A binder for this site on the DUF4176 domain-containing protein from Bacillota faces a mixed chemical problem. The target's strands present hydrophobic side chains, while the loops around them carry both acidic and basic groups. A nanobody has to cover the greasy surface without burying those charges unpaired.

Target sequence: MAKQLLPNGSVVTLKGATKKLMTIGIEVEMEGDEKTYDYIAIPYPEGYIDSETMFLFMQEDIENVSFVGFVDAEMQVFRTALEETDENDAEKESDS

Starting nanobody: EVQLVESGGGLVQAGGSLRLSCVASGIRFETVSLAWYRQPPGNERDWVATIGLQKVRYADSVKGRFTVSRDNAKNTLYLQMNSLEPEDTATYYCWDFLLEIWGQGTLVTVSS

Co-folded model of the target and the binder:
């Protein structure tokens, strides 16, 4: 389970790719897709182009981190909430 | 090694159908800005369709006739071309914004 996800505003490069991305969301579910993705990101340096030019990926897809986004007490509370959700989902799947 | 591989081109009669594939190999994330372009003989490369995060956008000239779909298990994107016209004759390319590369192209010839 991913529990140390990068904060929003982080700039990364994915394995096999050259284009930089800036993260704008964490633990994203998309309609019509059964997966929960660790991140949604927009292109760097362009930023938001339109709602269809965004990228979904997992923590393990990241090759380099060029910049770690802003972290404060609010971010830490958000991380704690995410960890609780992940623990609940894992308990449901291992239901025995 | 990261590559885009197109396939499925060929000769087809007007009114017929053809299905193109684009596979991104050597990468384990979903590519959501894959675009199809085509280059008619003697002309510039034209935009055909773009696979967005949730919706596909189409050029007006192909809307209603072409459909994009994907197979997440195979990291493969498809271009289903129906009701083909001679004007659809072109080399079809896929391009990925994230990889910043083109495939080598696959030739589609629509005969009257």
């Amino acid at each position: 389970m991913a529990k140390q996800l990068l904060p929003n505003g982080s700039v990364v490069t994915l394995k096999g790719a050259t284009k930089k991305l800036m993260t704008i969301g964490i633990e994203v579910e998309m309609e019509g897709d059964e997966k929960t993705y660790d991140y949604i990101a927009i292109p760097y340096p362009e930023g938001y182009i339109d709602s269809e030019t965004m990228f979904l990926f997992m923590q393990e897809d990241i090759e380099n981190v060029s910049f770690v986004g802003f972290v404060d007490a609010e971010m830490q509370v958000f991380r704690t909430a995410l960890e609780e959700t992940d623990e609940n989902d894992a308990e449901k799947e291992s239901d025995s | 090694e990261v590559q885009l591989v197109e396939s499925g081109g060929g000769l087809v009669q007007a009114g017929g159908s053809l299905r193109l594939s684009c596979v991104a190999s050597g990468i384990r994330f979903e590519t959501v800005s894959l675009a199809w372009y085509r280059q008619p003989p003697g002309n510039e490369r034209d935009w055909v369709a773009t696979i967005g995060l949730q919706k596909v956008r189409y050029a007006d000239s192909v809307k209603g006739r072409f459909t994009v779909s994907r197979d997440n298990a195979k990291n493969t994107l498809y271009l289903q071309m129906n009701s083909l016209e001679p004007e659809d004759t072109a080399t079809y390319y896929c391009w990925d914004f994230l990889l910043e590369i083109w495939g080598q192209g696959t030739l589609v010839t629509v005969s009257s």

Residues are numbered sequentially along each chain, not by an antibody scheme. All structures and binding outcomes here are computed predictions, not measurements.

At the start, the nanobody's CDR3 lies against target Lys19, Leu21 and Phe55, CDR2 meets the region around target Glu52, and CDR1 reaches target Asp61. Mutations are always in the binder, and each mutant is compared with the parent sequence, meaning the best design up to that point.

The first mutant is p.Lys55Tyr + p.Glu100Thr. In CDR2, Lys55 rests against target Glu52 and hydrogen-bonds to it through the backbone, while Glu100 in CDR3 hydrogen-bonds to target Thr18 and lies against target Lys19. The pair is predicted to diminish binding sharply and is dropped. No reliable pose emerges. Each mutation removes a charge next to an opposite one on the target, so either could be responsible.

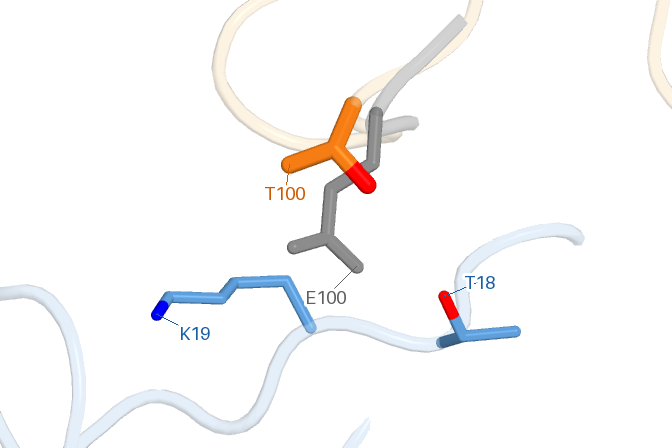
The p.Glu100Thr site with target Thr18 and Lys19, showing the old side chain in gray, the new one in orange and target residues in blue. The close-ups each come from a single predicted structure, whose polar contacts are dashed; the text counts only contacts that most of the models share.

In p.Arg28Asp + p.Glu100Arg, two charges are reversed: that of CDR1 Arg28, which only grazes target Asp61, and that of Glu100 beside target Thr18 and Lys19. The result is predicted to be neutral, so the parent sequence stays. Asp28 finds no lasting partner, Arg100 lies against target Lys19 despite their like charges, and binder Ile27 picks up target Gly16. An acid at position 100 therefore seems dispensable, unless other changes mask its loss.

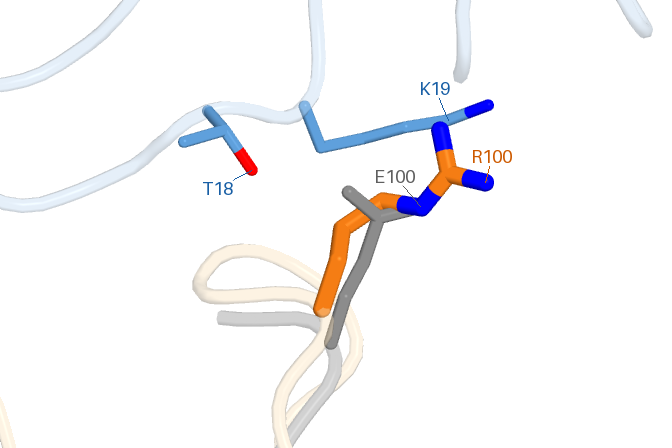
The p.Glu100Arg site with target Thr18 and Lys19.

The mutant p.Leu53Gly + p.Leu98Tyr replaces two leucines. Leu53 in CDR2 sits among target Met30, Glu52, Met54 and Leu56, with backbone hydrogen bonds to that glutamate, and Leu98 in CDR3 nestles against target Lys19, Leu21 and Phe55. The modelled interaction gets weaker, and neither mutation is kept. The pose is uncertain, but glycine plausibly leaves a hydrophobic patch uncovered, and tyrosine may be too large for the space at 98.

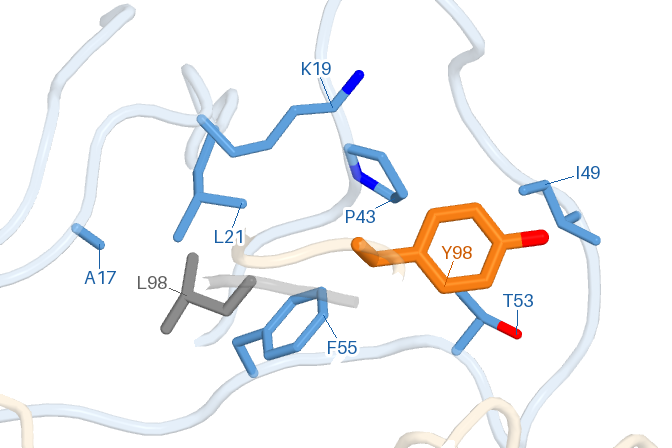
The p.Leu98Tyr site with target residues including Lys19, Leu21 and Phe55.

With p.Ser33Arg + p.Leu98Ser, the same CDR3 leucine changes along with CDR1 Ser33, which touches target Phe55. This mutant is expected to be a much weaker binder and is set aside. The model cannot place it with confidence. Serine would give up the leucine's nonpolar contacts, while arginine would bring bulk and charge next to the target's aromatic ring.

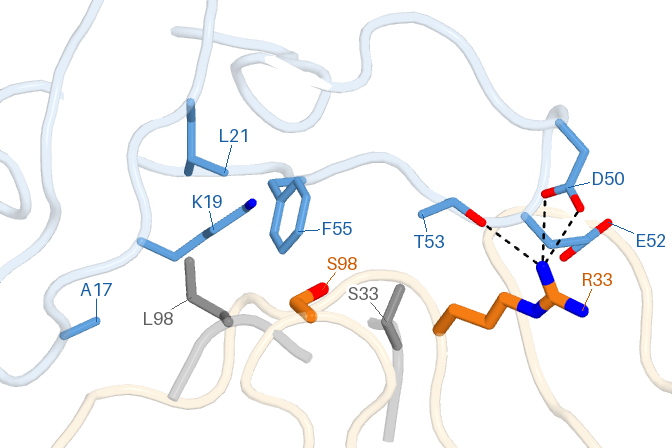
The p.Ser33Arg and p.Leu98Ser sites with target residues including Lys19, Leu21, Glu52 and Phe55.

Next, p.Leu98Arg + p.Leu99Gln alters neighboring CDR3 residues, the first against target Lys19, Leu21 and Phe55 and the second against target Ala17. It underperforms badly in silico, leaving the parent sequence in place. There is no dependable pose, though an arginine at 98 would probably sit poorly between hydrophobic side chains and a lysine. The glutamine's share is unknown.

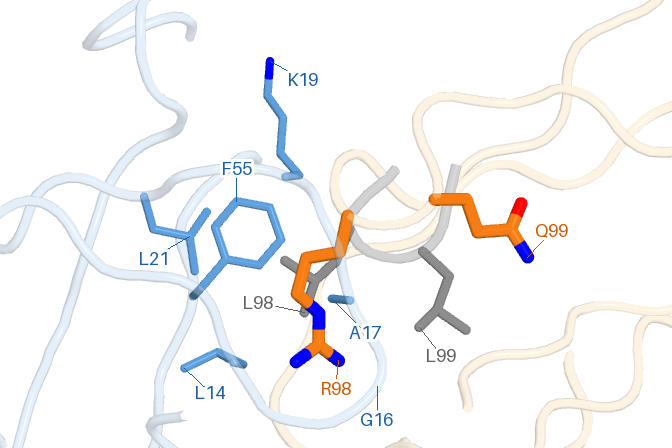
The p.Leu98Arg and p.Leu99Gln sites with target residues including Ala17, Lys19, Leu21 and Phe55.

The single mutation p.Gln54Thr concerns a CDR2 residue that touches target Met30 and hydrogen-bonds through its backbone to target Glu52. It is predicted to boost binding and enters the parent sequence. Thr54 gives up the methionine contact but keeps the backbone bond and adds a side-chain hydrogen bond to target Glu52. Its short side chain likely holds a hydroxyl in good position for the carboxylate.

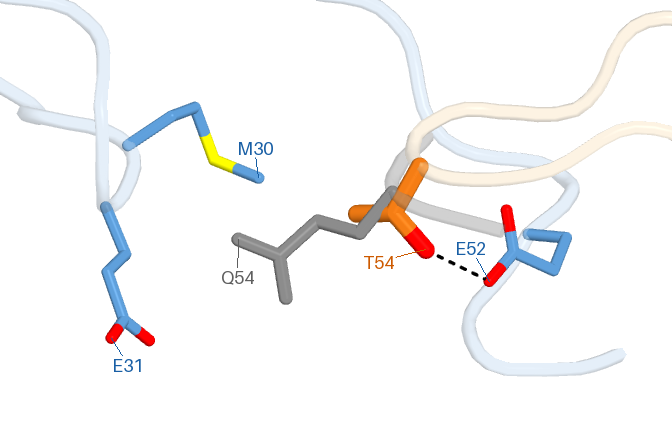
The p.Gln54Thr site with target Met30, Glu31 and Glu52.

In p.Thr31Phe + p.Leu99Ala, CDR1 Thr31 starts out only brushing target Leu14, Phe57 and Asp61, while Leu99 touches target Ala17 and makes a backbone hydrogen bond to target Thr18. The modelled interaction gets stronger, and both mutations are carried forward. Phe31 now rests on target Leu14 and Asp61. Ala99 loses the side-chain contact but keeps its backbone bond, and binder Glu100 gains a hydrogen bond to the backbone of target Lys19. The ring may fill spare room while the alanine lets CDR3 settle, but their effects cannot be separated.

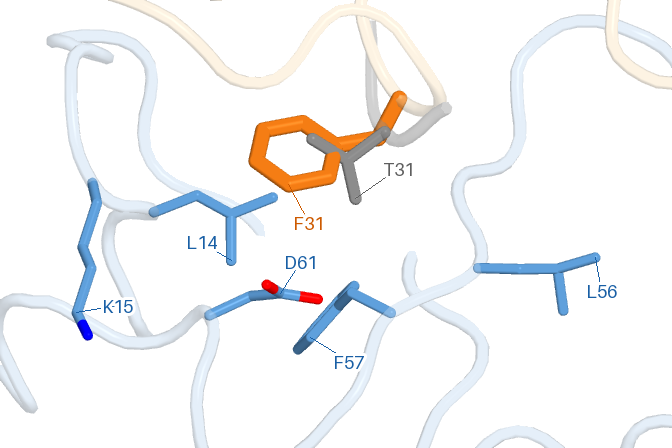
The p.Thr31Phe site with target residues including Leu14, Phe57 and Asp61.

The mutant p.Ser33Phe + p.Leu98Pro changes two residues that touch target Phe55. Leu98 also contacts target Lys19 and Leu21, and its backbone pairs with that of target Thr18 and Lys19. The combination is predicted to be strongly deleterious and is discarded. Phe33 meets target Thr53 and Phe55, and binder Phe31 reaches target Phe57. Pro98 retains backbone bonding but packs only against target Phe55, and binder Glu100 loses its bond to the target Lys19 backbone. The added aromatic contacts apparently cannot offset a looser CDR3, or the new ring may itself crowd the site.

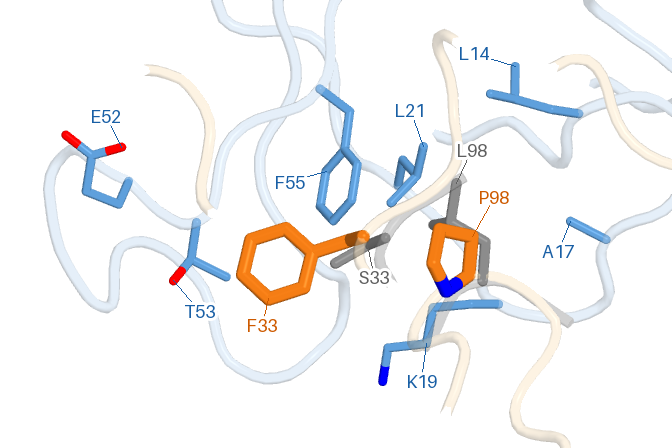
The p.Ser33Phe and p.Leu98Pro sites with target residues including Lys19, Leu21, Thr53 and Phe55.

For p.Arg28Val + p.Gly52Tyr, the parent sequence has Arg28 in a salt bridge with target Asp61 and CDR2 Gly52 just within reach of target Glu52. Predicted binding falls steeply, so the pair is not retained. No convincing pose is found. Valine cannot form the salt bridge, but Arg28 was replaced without a net penalty in an earlier background, which casts some suspicion on a bulky ring in the glycine's place.

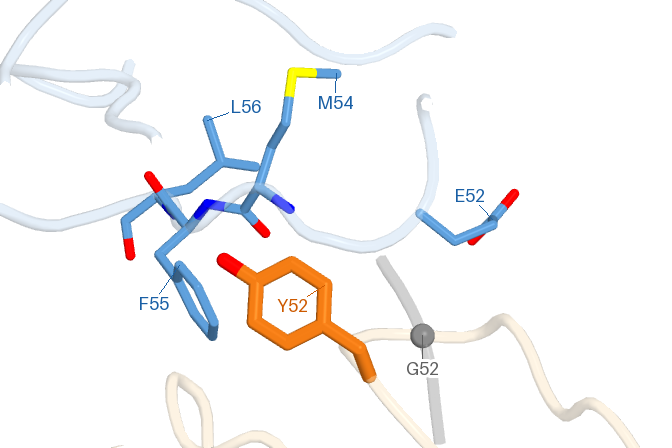
The p.Gly52Tyr site, with the mutant laid onto the parent sequence's pose beside target Glu52, Met54, Phe55 and Leu56.

Both mutations in p.Gly26Glu + p.Ser33Asn fall in CDR1, where Gly26 skims target Gly16 and Ser33 touches target Phe55. The modelled interaction is essentially unchanged, and the parent sequence stands. Glu26 makes no persistent contact, and Asn33 takes over the serine's contact, suggesting that position 33 accepts a modest polar side chain.

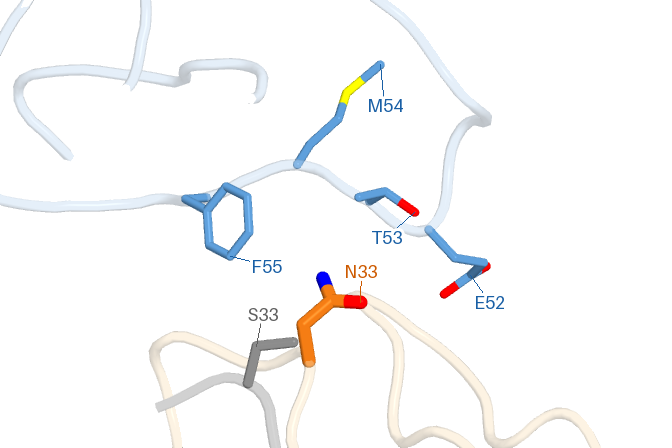
The p.Ser33Asn site with target Glu52, Thr53, Met54 and Phe55.

The mutant p.Leu53Trp + p.Phe97Tyr changes Leu53, now against target Met30, Glu52 and Leu56, and CDR3 Phe97, which lies on target Lys19, Pro43 and Phe55. It outperforms in silico and becomes the parent sequence. Tyr97 keeps the same partners. Trp53 packs against target Tyr37 and Leu56, giving up target Met30 and the backbone-to-backbone bond with target Glu52, while binder Ser33 eases away from target Phe55. Both replacements preserve hydrophobic cover, but the contacts do not reveal which one helps.

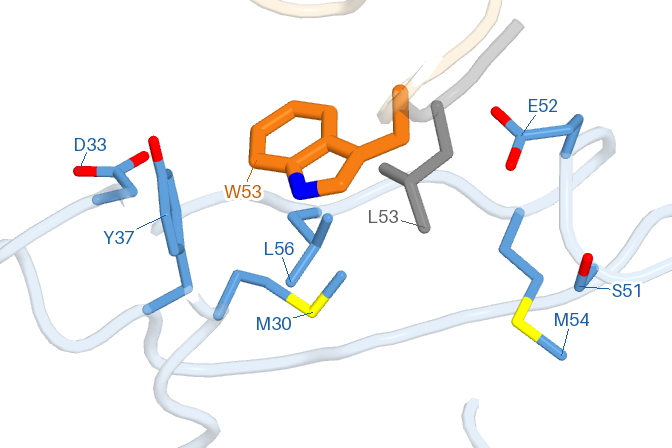
The p.Leu53Trp site with target residues including Met30, Tyr37, Glu52 and Leu56.

In p.Ser33Ala + p.Tyr97Asp, the serine has only a marginal contact with target Phe55, whereas the tyrosine covers target Lys19, Pro43 and Phe55. A far weaker binder is expected, and both mutations are left behind. The pose becomes unreliable. Loss of the ring is the likelier cause, since aspartate cannot cover that nonpolar surface, even with a lysine nearby as a possible partner.

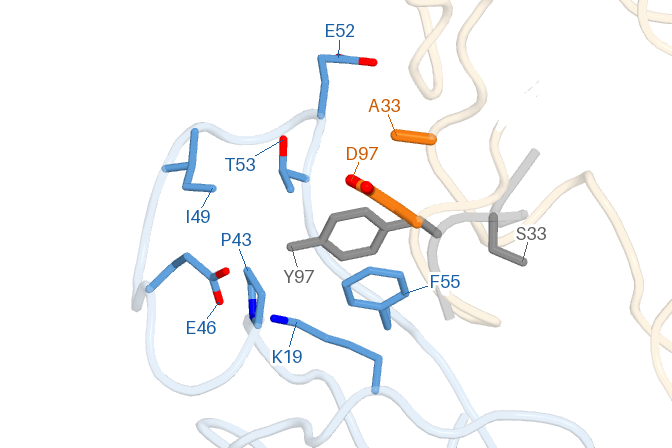
The p.Ser33Ala and p.Tyr97Asp sites with target residues including Lys19, Pro43, Glu46 and Phe55.

The pair p.Gly52Asp + p.Tyr97Gly alters the glycine at the edge of target Glu52 and the same ring on target Lys19, Pro43 and Phe55. It is predicted to diminish binding greatly and is rejected. The model settles on no trustworthy pose. Glycine would leave the ring's space empty, and aspartate would put one acid beside another, so both may contribute.

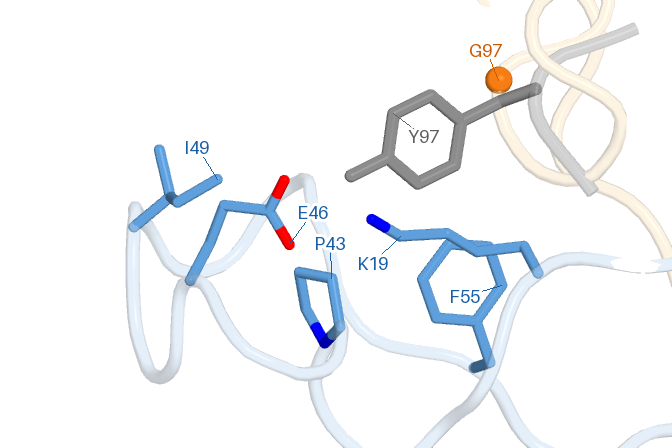
The p.Tyr97Gly site with target residues including Lys19, Pro43 and Phe55.

On its own, p.Glu30Lys reverses a CDR1 charge. Glu30 touched target Tyr37 in the starting design but has no consistent partner in the current parent sequence. The mutation is predicted to be highly deleterious, so the glutamate stays. Lys30 also lacks a stable contact. Elsewhere, binder Ile27 leaves target Ala17, binder Arg28 moves away from target Lys35, and binder Ser33 regains target Phe55. These shifts hint at a repositioned loop but do not explain so large a loss.

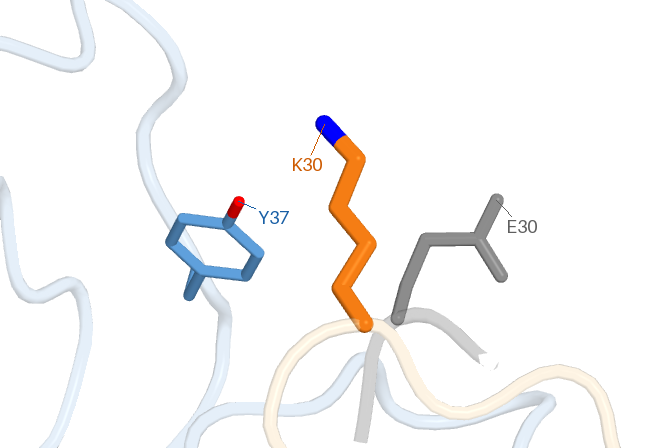
The p.Glu30Lys site with target Tyr37.

The mutant p.Lys55Asn + p.Tyr97Ile replaces the lysine that lies against and backbone-bonds to target Glu52, together with the ring on target Lys19, Pro43 and Phe55. The modelled interaction gets much weaker, and the parent sequence is unchanged. Asn55 hardly reaches target Glu52, Ile97 keeps only target Phe55, and binder Leu98 loses its packing on target Lys19. Both loops loosen, and hydrophobicity without a ring's breadth may be insufficient at 97.

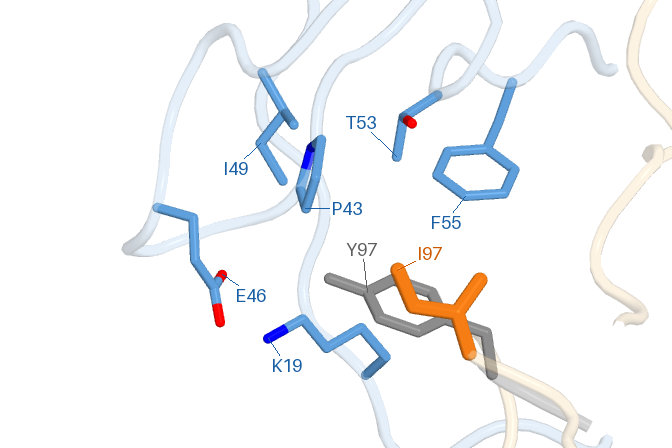
The p.Tyr97Ile site with target residues including Lys19, Pro43 and Phe55.

In p.Val32Asn + p.Trp53Leu, CDR1 Val32 has only a glancing contact with target Phe55, while Trp53 lies on target Tyr37 and Leu56 and bonds through its backbone to target Glu52. The pair is predicted to be beneficial and is adopted. Asn32 remains peripheral. Leu53 recovers target Met30, Glu52 and Met54 alongside Leu56, and the backbone-to-backbone bond with the glutamate returns. Leucine may fit this patch better, although the asparagine's effect is not isolated. The earlier gain evidently does not require keeping tryptophan.

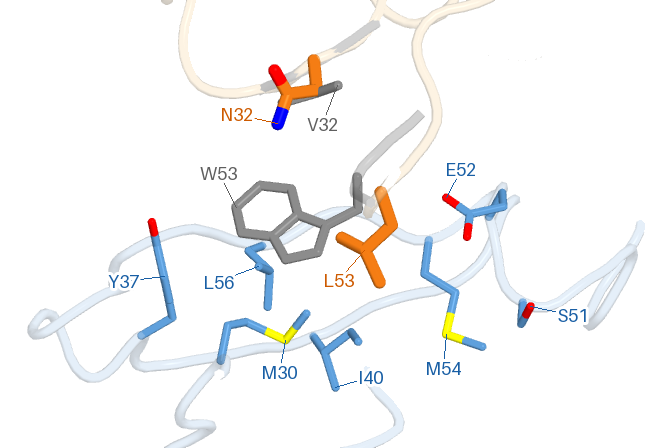
The p.Val32Asn and p.Trp53Leu sites with target residues including Met30, Tyr37, Glu52, Met54 and Leu56.

This mutant is the best design overall, carrying p.Thr31Phe + p.Val32Asn + p.Gln54Thr + p.Phe97Tyr + p.Leu99Ala relative to the start. It is expected to be a much stronger binder than the starting nanobody, and its interface is modelled with confidence.

Final nanobody: EVQLVESGGGLVQAGGSLRLSCVASGIRFEFNSLAWYRQPPGNERDWVATIGLTKVRYADSVKGRFTVSRDNAKNTLYLQMNSLEPEDTATYYCWDYLAEIWGQGTLVTVSS

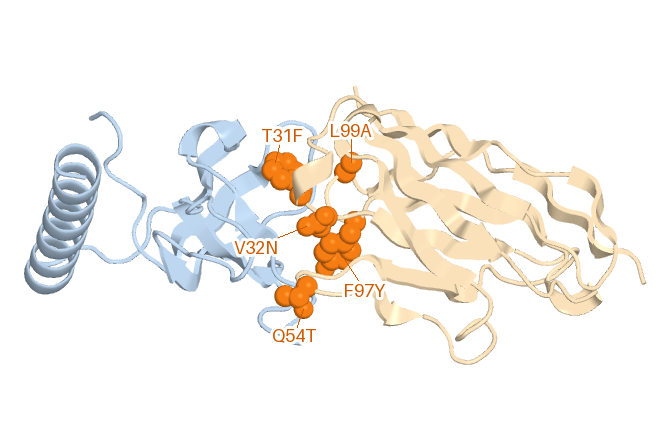
The whole final complex, with the target in pale blue, the binder in pale orange and side chains that differ from the start as orange spheres.

Against this target, the predictions favor an aromatic ring at binder position 97, covering target Lys19, Pro43 and Phe55, and a leucine at 98, against target Leu21 and Phe55. The CDR3 backbone should stay free to hydrogen-bond with target Thr18 and Lys19, and alanine suffices at 99. In CDR2, they favor leucine at 53 on the target's Met30, Met54 and Leu56, with Thr54 and Lys55 engaging target Glu52 and Arg57 forming a salt bridge to target Asp50. Threonine at 54 is the only gain traced to a single mutation. In CDR1, the favored design places phenylalanine at 31 against target Leu14 and Asp61, with a small polar residue at 33.

The predictions argue against lysine at binder position 30, despite its lack of contacts. They also disfavor removing the ring at 97, replacing Leu98 or Lys55, enlarging Gly52 and putting bulk at 33, although these cautions all rest on paired mutations. Binder positions 26, 28 and 100 appear more forgiving.